A lone histidine sits in a loop at the binding site of the target, a DUF6894 family protein from Bradyrhizobium sp. CCGB12. The rest of the site consists mainly of a helix and a long strand. Every structure and binding effect described here was predicted by computer, and none was measured.

The target, possibly one domain of a larger protein: MARHERIRVPLDSREMAMPEPPAPLPVFPGMTFFHFDLYDGNEDHTDEDGNDLPDVPAARRLAIEALGQMIIDAGVKDQHGLKAVTVRDARGEVLRVSANIIVSTP

The starting 88-residue minibinder: MKKKVKTFEITFSFKDGNREDLLKFYDRIQEALKNLEDDEDELEELREILLEALKDPSSLERIAKELAKKNGSKVETVRLRITKEIFE

Backbone model:
């Protein structure tokens, strides 16, 4: 007995209800949608826009480039400590790259 | 959640933040990153992309100078630890 009540959008069973959210965006062949959340040592910056990329290695390269830019910027902002880039897809977190800049003084 | 974690760390010590020490800091980072070859494909890709992002030595020099100024030119070490976590 298969349960056919996958309820996301059964139009004929929701006559009196508010419209359901639209279906998920179409997935293009060979592309995956990723989000890049940044921690710059002071604030979290959630990536709400995202990017379509071919695979995880492509997302990893962008994450490392973003991390590298945050390391470069640390001297200008006088922000040492942890920097991180977290990559998410539709299922959740996929990877994180981080750098910790630790200063020791006499 | 299952994680794989790879970490490498580069430690550089310099005295009074002078220019000669800053140049050695850059050289040590580049050498350490180049010597990570063949450990894993993922670490090698991380090394290559990070080297490209940091190939401008003035960026690392700027970081070290600003840290030295904040601490009165008495920064003994700057440690850079890079970690990759994969969530499966």
């Amino acid at each position: 007995m298969a349960r056919h009540e996958r309820i996301r959008v059964p139009l004929d069973s929701r006559e009196m209800a508010m419209p359901e959210p639209p279906a998920p965006l179409p997935v293009f062949p060979g592309m995956t949608f990723f989000h890049f959340d940044l921690y710059d040592g002071n604030e979290d910056h959630t990536d709400e826009d995202g990017n379509d990329l071919p695979d995880v290695p492509a997302a990893r390269r962008l994450a490392i480039e973003a991390l590298g830019q945050m390391i470069i910027d640390a001297g200008v902002k006088d922000q040492h400590g942890l920097k991180a880039v977290t990559v998410r897809d539709a299922r959740g977190e996929v990877l994180r790259v981080s750098a910790n800049i630790i200063v020791s003084t006499p | 959640m299952k994680k794989k974690v790879k970490t490498f760390e580069i430690t550089f010590s310099f005295k009074d933040g002078n220019r000669e020490d800053l140049l050695k800091f850059y050289d040590r980072i580049q050498e350490a990153l180049k010597n990570l070859e063949d450990d894993e494909d993922e670490l090698e890709e991380l090394r290559e992309i990070l080297l490209e992002a940091l190939k401008d030595p003035s960026s690392l020099e700027r970081i070290a100078k600003e840290l030295a100024k904040k601490n009165g030119s008495k920064v003994e070490t700057v440690r850079l630890r890079i970690t990759k976590e994969i969530f499966e």

Each round made substitutions in the template, the best binder so far. The first template had no reliable predicted placement on the target.

## Round 1

L to R at position 80 and F to L at position 87 ranked worse. Both lay in the binder's second strand. Neither template nor variant could be placed reliably, so no contacts explained the difference.

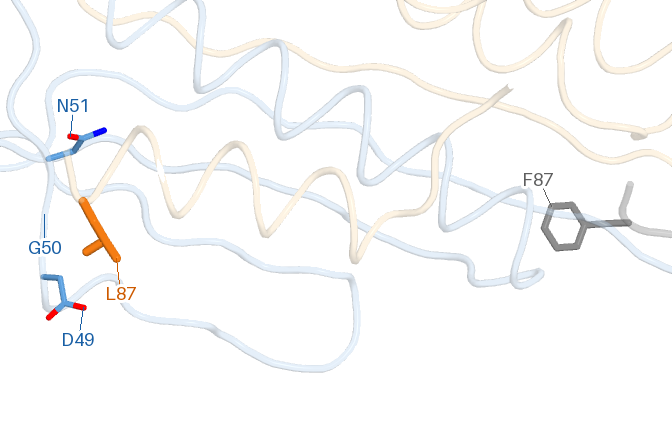
F to L at position 87 near target D49, G50 and N51, with the old binder overlaid on the new pose (old side chain gray, new orange, target blue). Here and below, any dashes link polar atoms that lie close in one sampled model; the description keeps to bonds found in a majority of the models.

## Round 2

R to N at position 79, L to I at 80, I to T at 82 and F to Q at 87 were together predicted to be deleterious. They made the second strand less hydrophobic overall, but the docking stayed too uncertain to say why that variant lost.

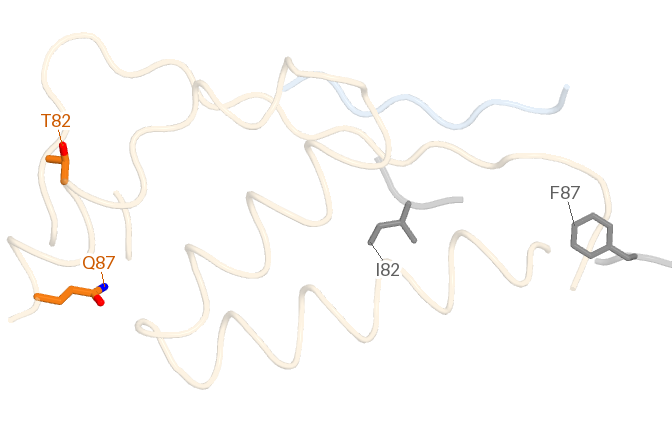
F to Q at position 87 and I to T at 82, old binder overlaid on the new pose, with no target residue close enough to draw.

## Round 3

With E to A at position 37, computed binding went up sharply, and the variant became the template. A credible complex appeared, although A37, in the binder's first helix, made no consistent target contact. Contacts therefore did not explain the gain; perhaps the longer, charged glutamate had obstructed docking.

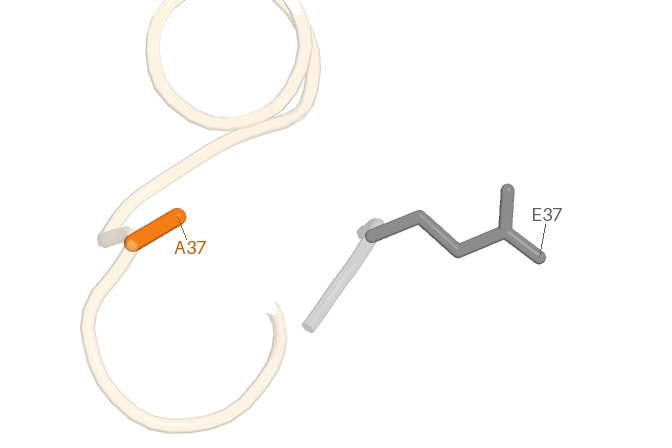
E to A at position 37, old binder overlaid on the new pose, with no target residue within drawing range.

## Round 4

Q to R at position 30 with F to Y at 87 was expected to hurt greatly. Binder Q30 had no regular partner, while F87 had lain against target E93 through R96, its backbone hydrogen-bonded to V94. The variant lost its defined docking, and neither substitution could be singled out.

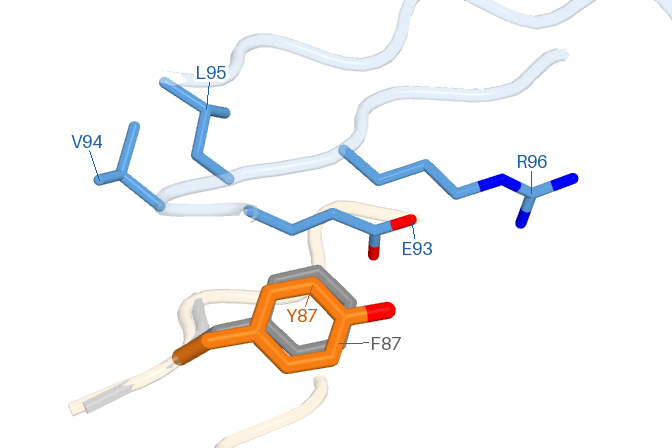
F to Y at position 87, with target E93 through R96.

## Round 5

I to D at position 49 and E to Q at 85 ranked far worse. Binder I49, in the second helix, had rested on target R61, I64 and E65, and binder E85 had formed a salt bridge and backbone hydrogen bond with target R96. Charging a greasy contact or neutralizing an ion pair could each explain why no dependable complex remained.

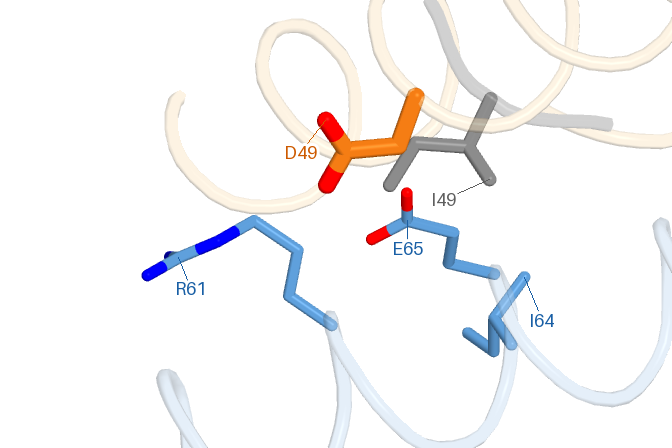
I to D at position 49, with target R61, I64 and E65.

## Round 6

L to H at position 67 and E to M at 76 were computed to be strongly favorable, and both were carried forward. In the binder's third helix, H67 kept the leucine's contact with target V103 but lost that with H80. On the second strand, M76 leaned on target T105, where the glutamate had touched P106 and bonded backbone to backbone with S104. An uncharged side chain may suit this end of the strand, though the credit could not be divided.

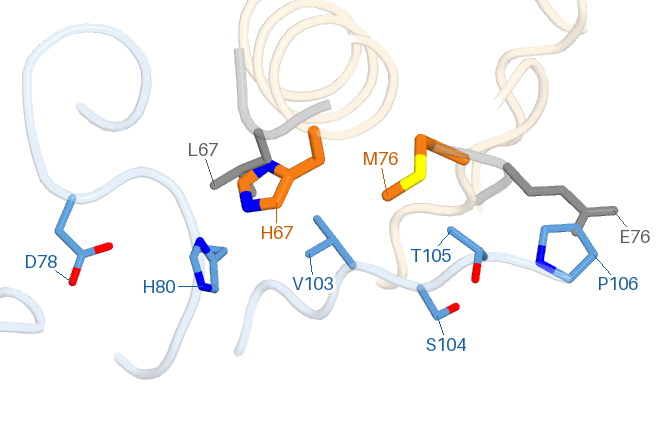
E to M at position 76 and L to H at 67, with target H80 and V103 through P106.

## Round 7

Computed binding fell steeply with T to P at position 11, E to A at 42, E to K at 45 and R to T at 81. Binder E42 had formed a salt bridge with target R60, and E45 with both R60 and R61; R81 had paired its backbone with target N100. The variant could not be placed with confidence. Lysine facing arginines was one plausible cause, and proline, which lacks a backbone NH, might have disturbed the binder's first strand.

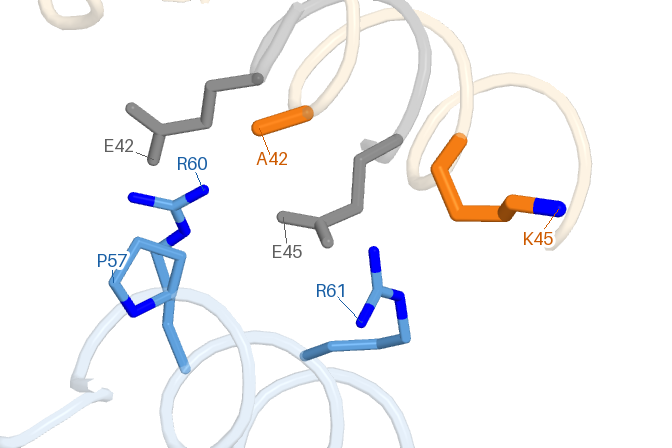
E to K at position 45 and E to A at 42, overlaid on the earlier pose, with target P57, R60 and R61.

## Round 8

E to K at position 45, S to A at 59, I to P at 86 and F to L at 87 were predicted to be highly deleterious. No clear docking survived. Besides repeating the charge reversal, the set removed the hydroxyl through which binder S59 bonded to the backbone of target I72. It also put proline in a pairing strand and shrank the side chain lying along target E93 through R96.

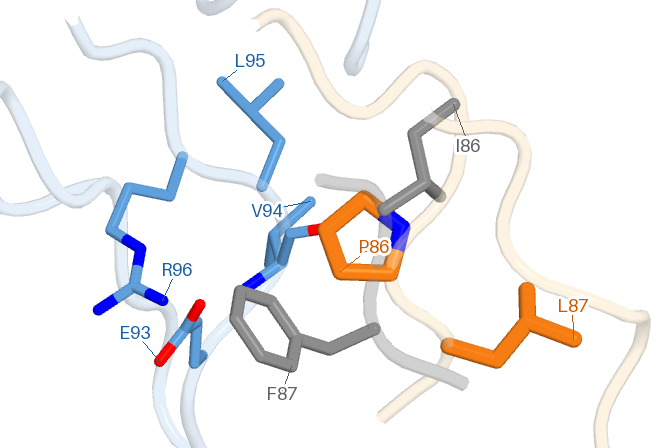
F to L at position 87 and I to P at 86, with target E93 through R96.

## Round 9

R to K at position 19, D to N at 39, K to E at 84 and F to Y at 87 ranked better, and all entered the template. Unlike the arginine, binder K19 touched target V76 and hydrogen-bonded to its backbone. Binder E84 kept the contact with target V97 and added a salt bridge to R60, which lysine could not make. Binder Y87 held target E93 and V94 but released L95 and R96, while position 39 still had no partner.

The binder also shifted: its L22 reached target V103, its L23 reached G75 and V76, and its E42 and E45 lost their bridges to R60. The gain probably reflected this whole rearrangement.

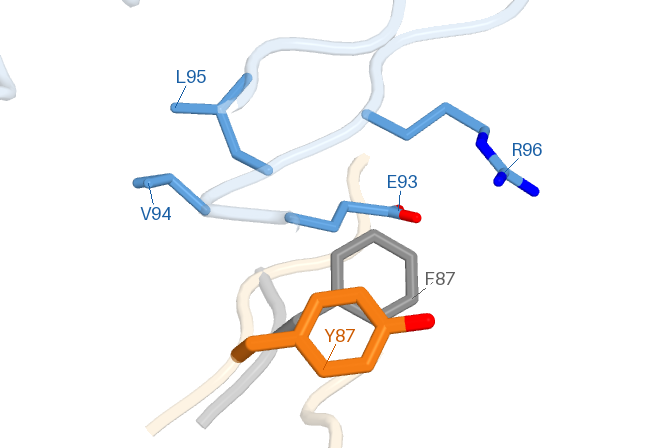
F to Y at position 87, with target E93 through R96.

## Round 10

L to F at position 22 was expected to hurt badly. Binder L22, in the first helix, had fitted against target V103, and with phenylalanine the docking became uncertain. This lone substitution suggested that the space accepted leucine but not a bulkier, rigid ring.

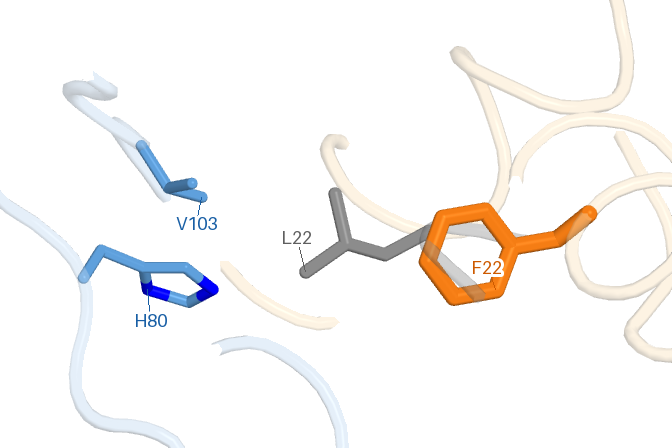
L to F at position 22, overlaid on the earlier pose, with target H80 and V103.

## Round 11

K to R at position 19, A to E at 37, T to I at 77 and Y to F at 87 sent computed binding far down. No reliable complex formed. In the template, binder K19 had held target V76, T77 had paired with S104, and Y87 with V94. Binder A37 by now nestled against target R61 and I64, so glutamate may have crowded that spot, consistent with round 3.

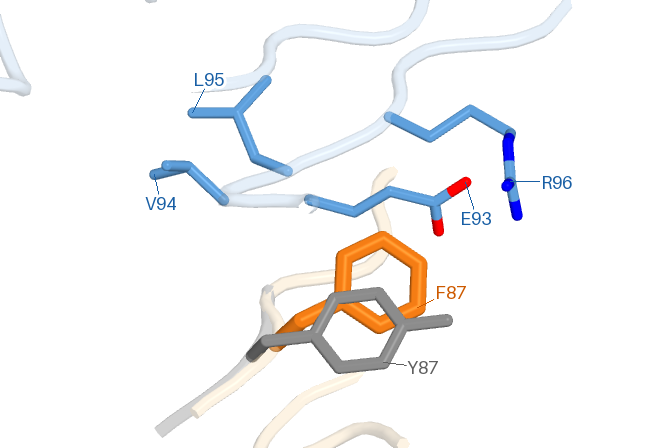
Y to F at position 87, with target E93 through R96.

## Round 12

L to F at position 22 with L to M at 36 ranked much worse. The binder docked in a shifted position, with F22 off target V103 and K19 detached from V76. Binder M36 made a backbone hydrogen bond to target R60, which the leucine had only grazed, but binder K6 also brought a like charge near that arginine. The result again suggested a poor fit for phenylalanine.

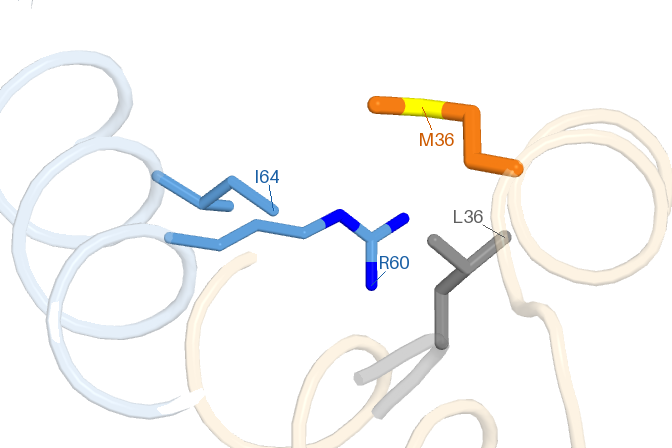
L to M at position 36, old binder overlaid on the new pose, with target R60 and I64.

## Round 13

Q to R at position 30 was predicted to be neutral, and the template was unchanged. Both side chains lay on target G68 and I72, suggesting that their nonpolar stems mattered more than their tips.

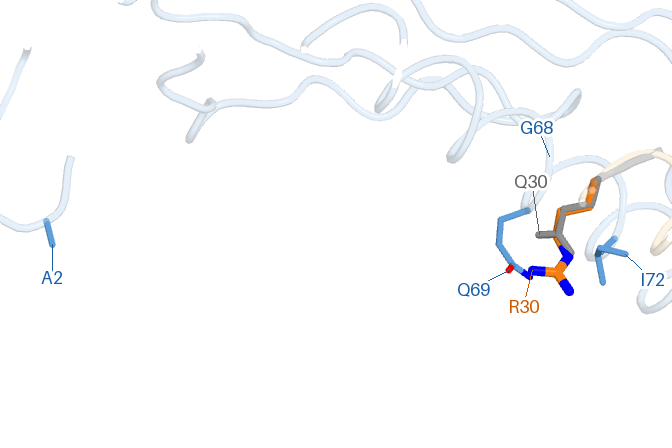
Q to R at position 30, with target G68, Q69 and I72.

## Round 14

M to E at position 76 and R to T at 81 were computed to be very unfavorable. Binder T81 preserved the backbone bond to target N100, whereas E76 gave up target T105 and merely brushed S104. Binder K19 and L23 also lost target V76. Alongside round 6, this hinted at a preference for methionine over glutamate, though neither round isolated it.

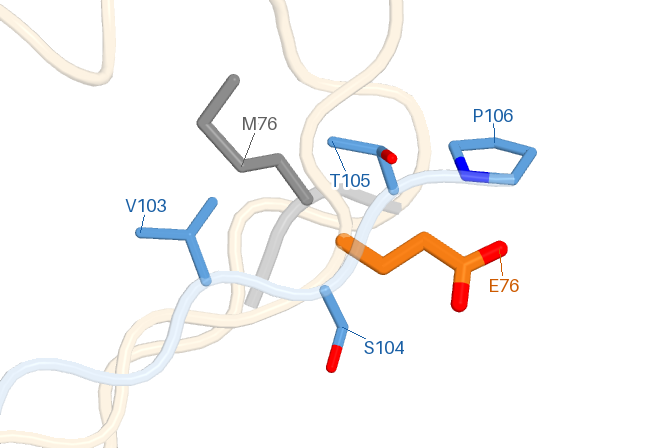
M to E at position 76, with target V103 through P106.

## Round 15

V to W at position 78 and Y to V at 87 ranked far below the template. Binder V87 kept the tyrosine's contacts. W78 reached beyond target V103 to H80 and I101, while binder Y26 lost H80 and L22 lost V103. The large indole seemed to win its contacts by displacing its neighbours.

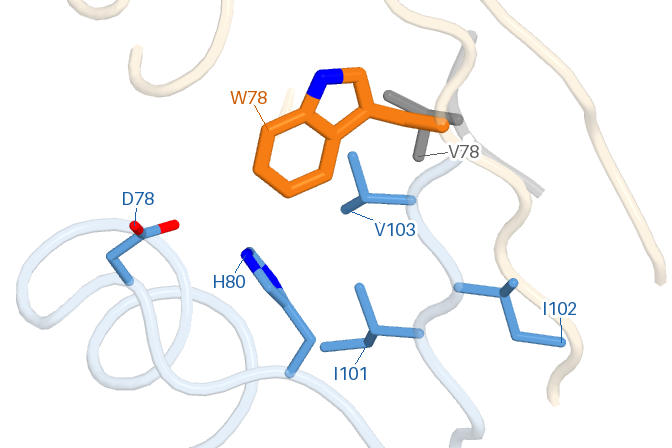
V to W at position 78, with target H80 and I101 through V103.

## Round 16

K to Y at position 19, D to W at 27, K to R at 34 and E to S at 42 were expected to hurt considerably. Binder Y19 bonded to the backbone of target G75 and V76, W27 settled on I72, and position 42 still only skimmed R60. However, binder R34 lacked the lysine's salt bridge to target E65, and L22 left V103. Those losses may have outweighed the aromatic contacts.

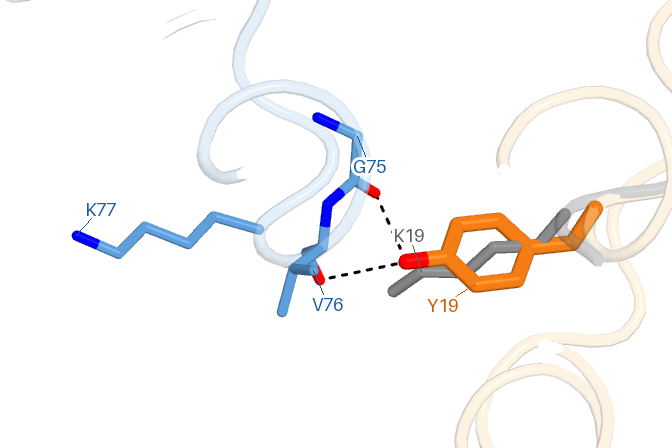
K to Y at position 19, with target G75, V76 and K77.

## Round 17

Y to L at position 26 left computed binding about level, and was not adopted. Binder Y26 had touched target I71, G75, H80 and I101 and hydrogen-bonded to H80; leucine retained only I71. A new salt bridge from binder K19 to target D78 may have compensated, but the tyrosine was evidently replaceable.

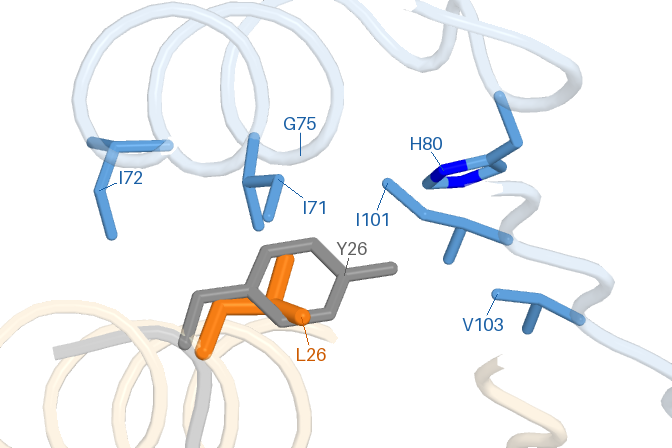
Y to L at position 26, with target I71, G75, H80 and I101.

## Round 18

L to M at position 22, D to L at 27, M to H at 76 and E to F at 84 were predicted to be severely deleterious. Binder M22 and L27 found no steady partners, and H76 only brushed the end of the target strand. F84 traded the bridge to target R60 for contact with I64. The binder shifted and its K19 lost target V76, so several losses probably contributed.

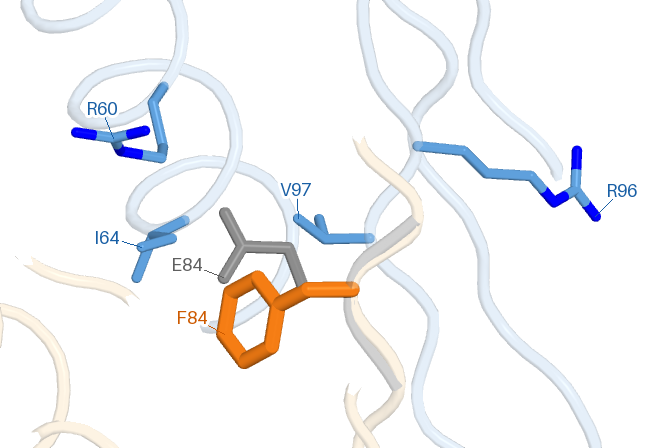
E to F at position 84, with target R60, I64, R96 and V97.

## Round 19

With K to R at position 19, T to I at 77, E to I at 84 and Y to F at 87, computed binding dropped a long way. Binder I77 and F87 kept their backbone pairing and added contacts with target P106 and L95, respectively. Yet R19 let go of target V76, I84 could not bridge to R60, and the shifted binder lost the L22 and L23 contacts. Extra packing along the strand apparently did not repay these losses.

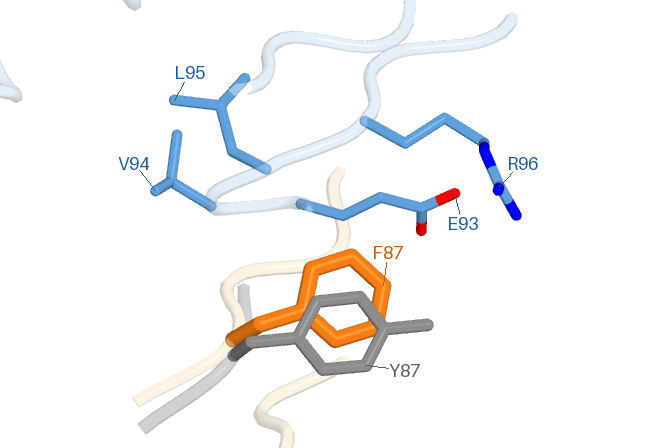
Y to F at position 87, with target E93 through R96.

## What the predictions favor

The best design was the template from round 9, which ranked far better than the start and had a confidently predicted interface. It carried K19, A37, N39, H67, M76, E84 and Y87.

Its sequence: MKKKVKTFEITFSFKDGNKEDLLKFYDRIQEALKNLADNEDELEELREILLEALKDPSSLERIAKEHAKKNGSKVMTVRLRITEEIYE

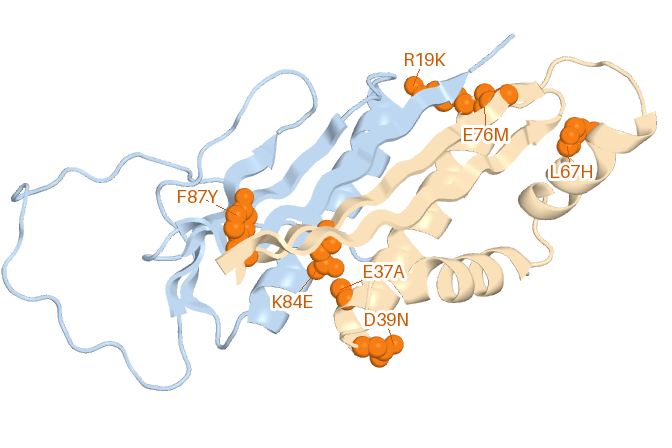
The final complex, target pale blue and binder pale orange, with side chains that differ from the start as orange spheres.

The predictions favored a binder that paired one strand with the target's strand and laid a helix along the target's helix. Binder positions 77, 79, 81, 83, 85 and 87 made backbone hydrogen bonds from target S104 down to V94, so this stretch called for strand-compatible residues, probably excluding proline. Moderate hydrophobic side chains, binder M76, V78 and L80, covered target T105, V103 and I101.

On the binder's first helix, the clearest preferences were small alanine over glutamate at 37 and leucine over phenylalanine at 22. Binder L23 and L33 added nonpolar contact, while position 26 tolerated leucine and position 30 arginine. Evidence from combined substitutions, and thus less certain, supported binder K19 at the backbone of target V76, K34 opposite target E65, and E84 opposite target R60. The changes to avoid were positive charge near target R60 and R61, and bulky rings near target V103, where added size came with lower predicted binding.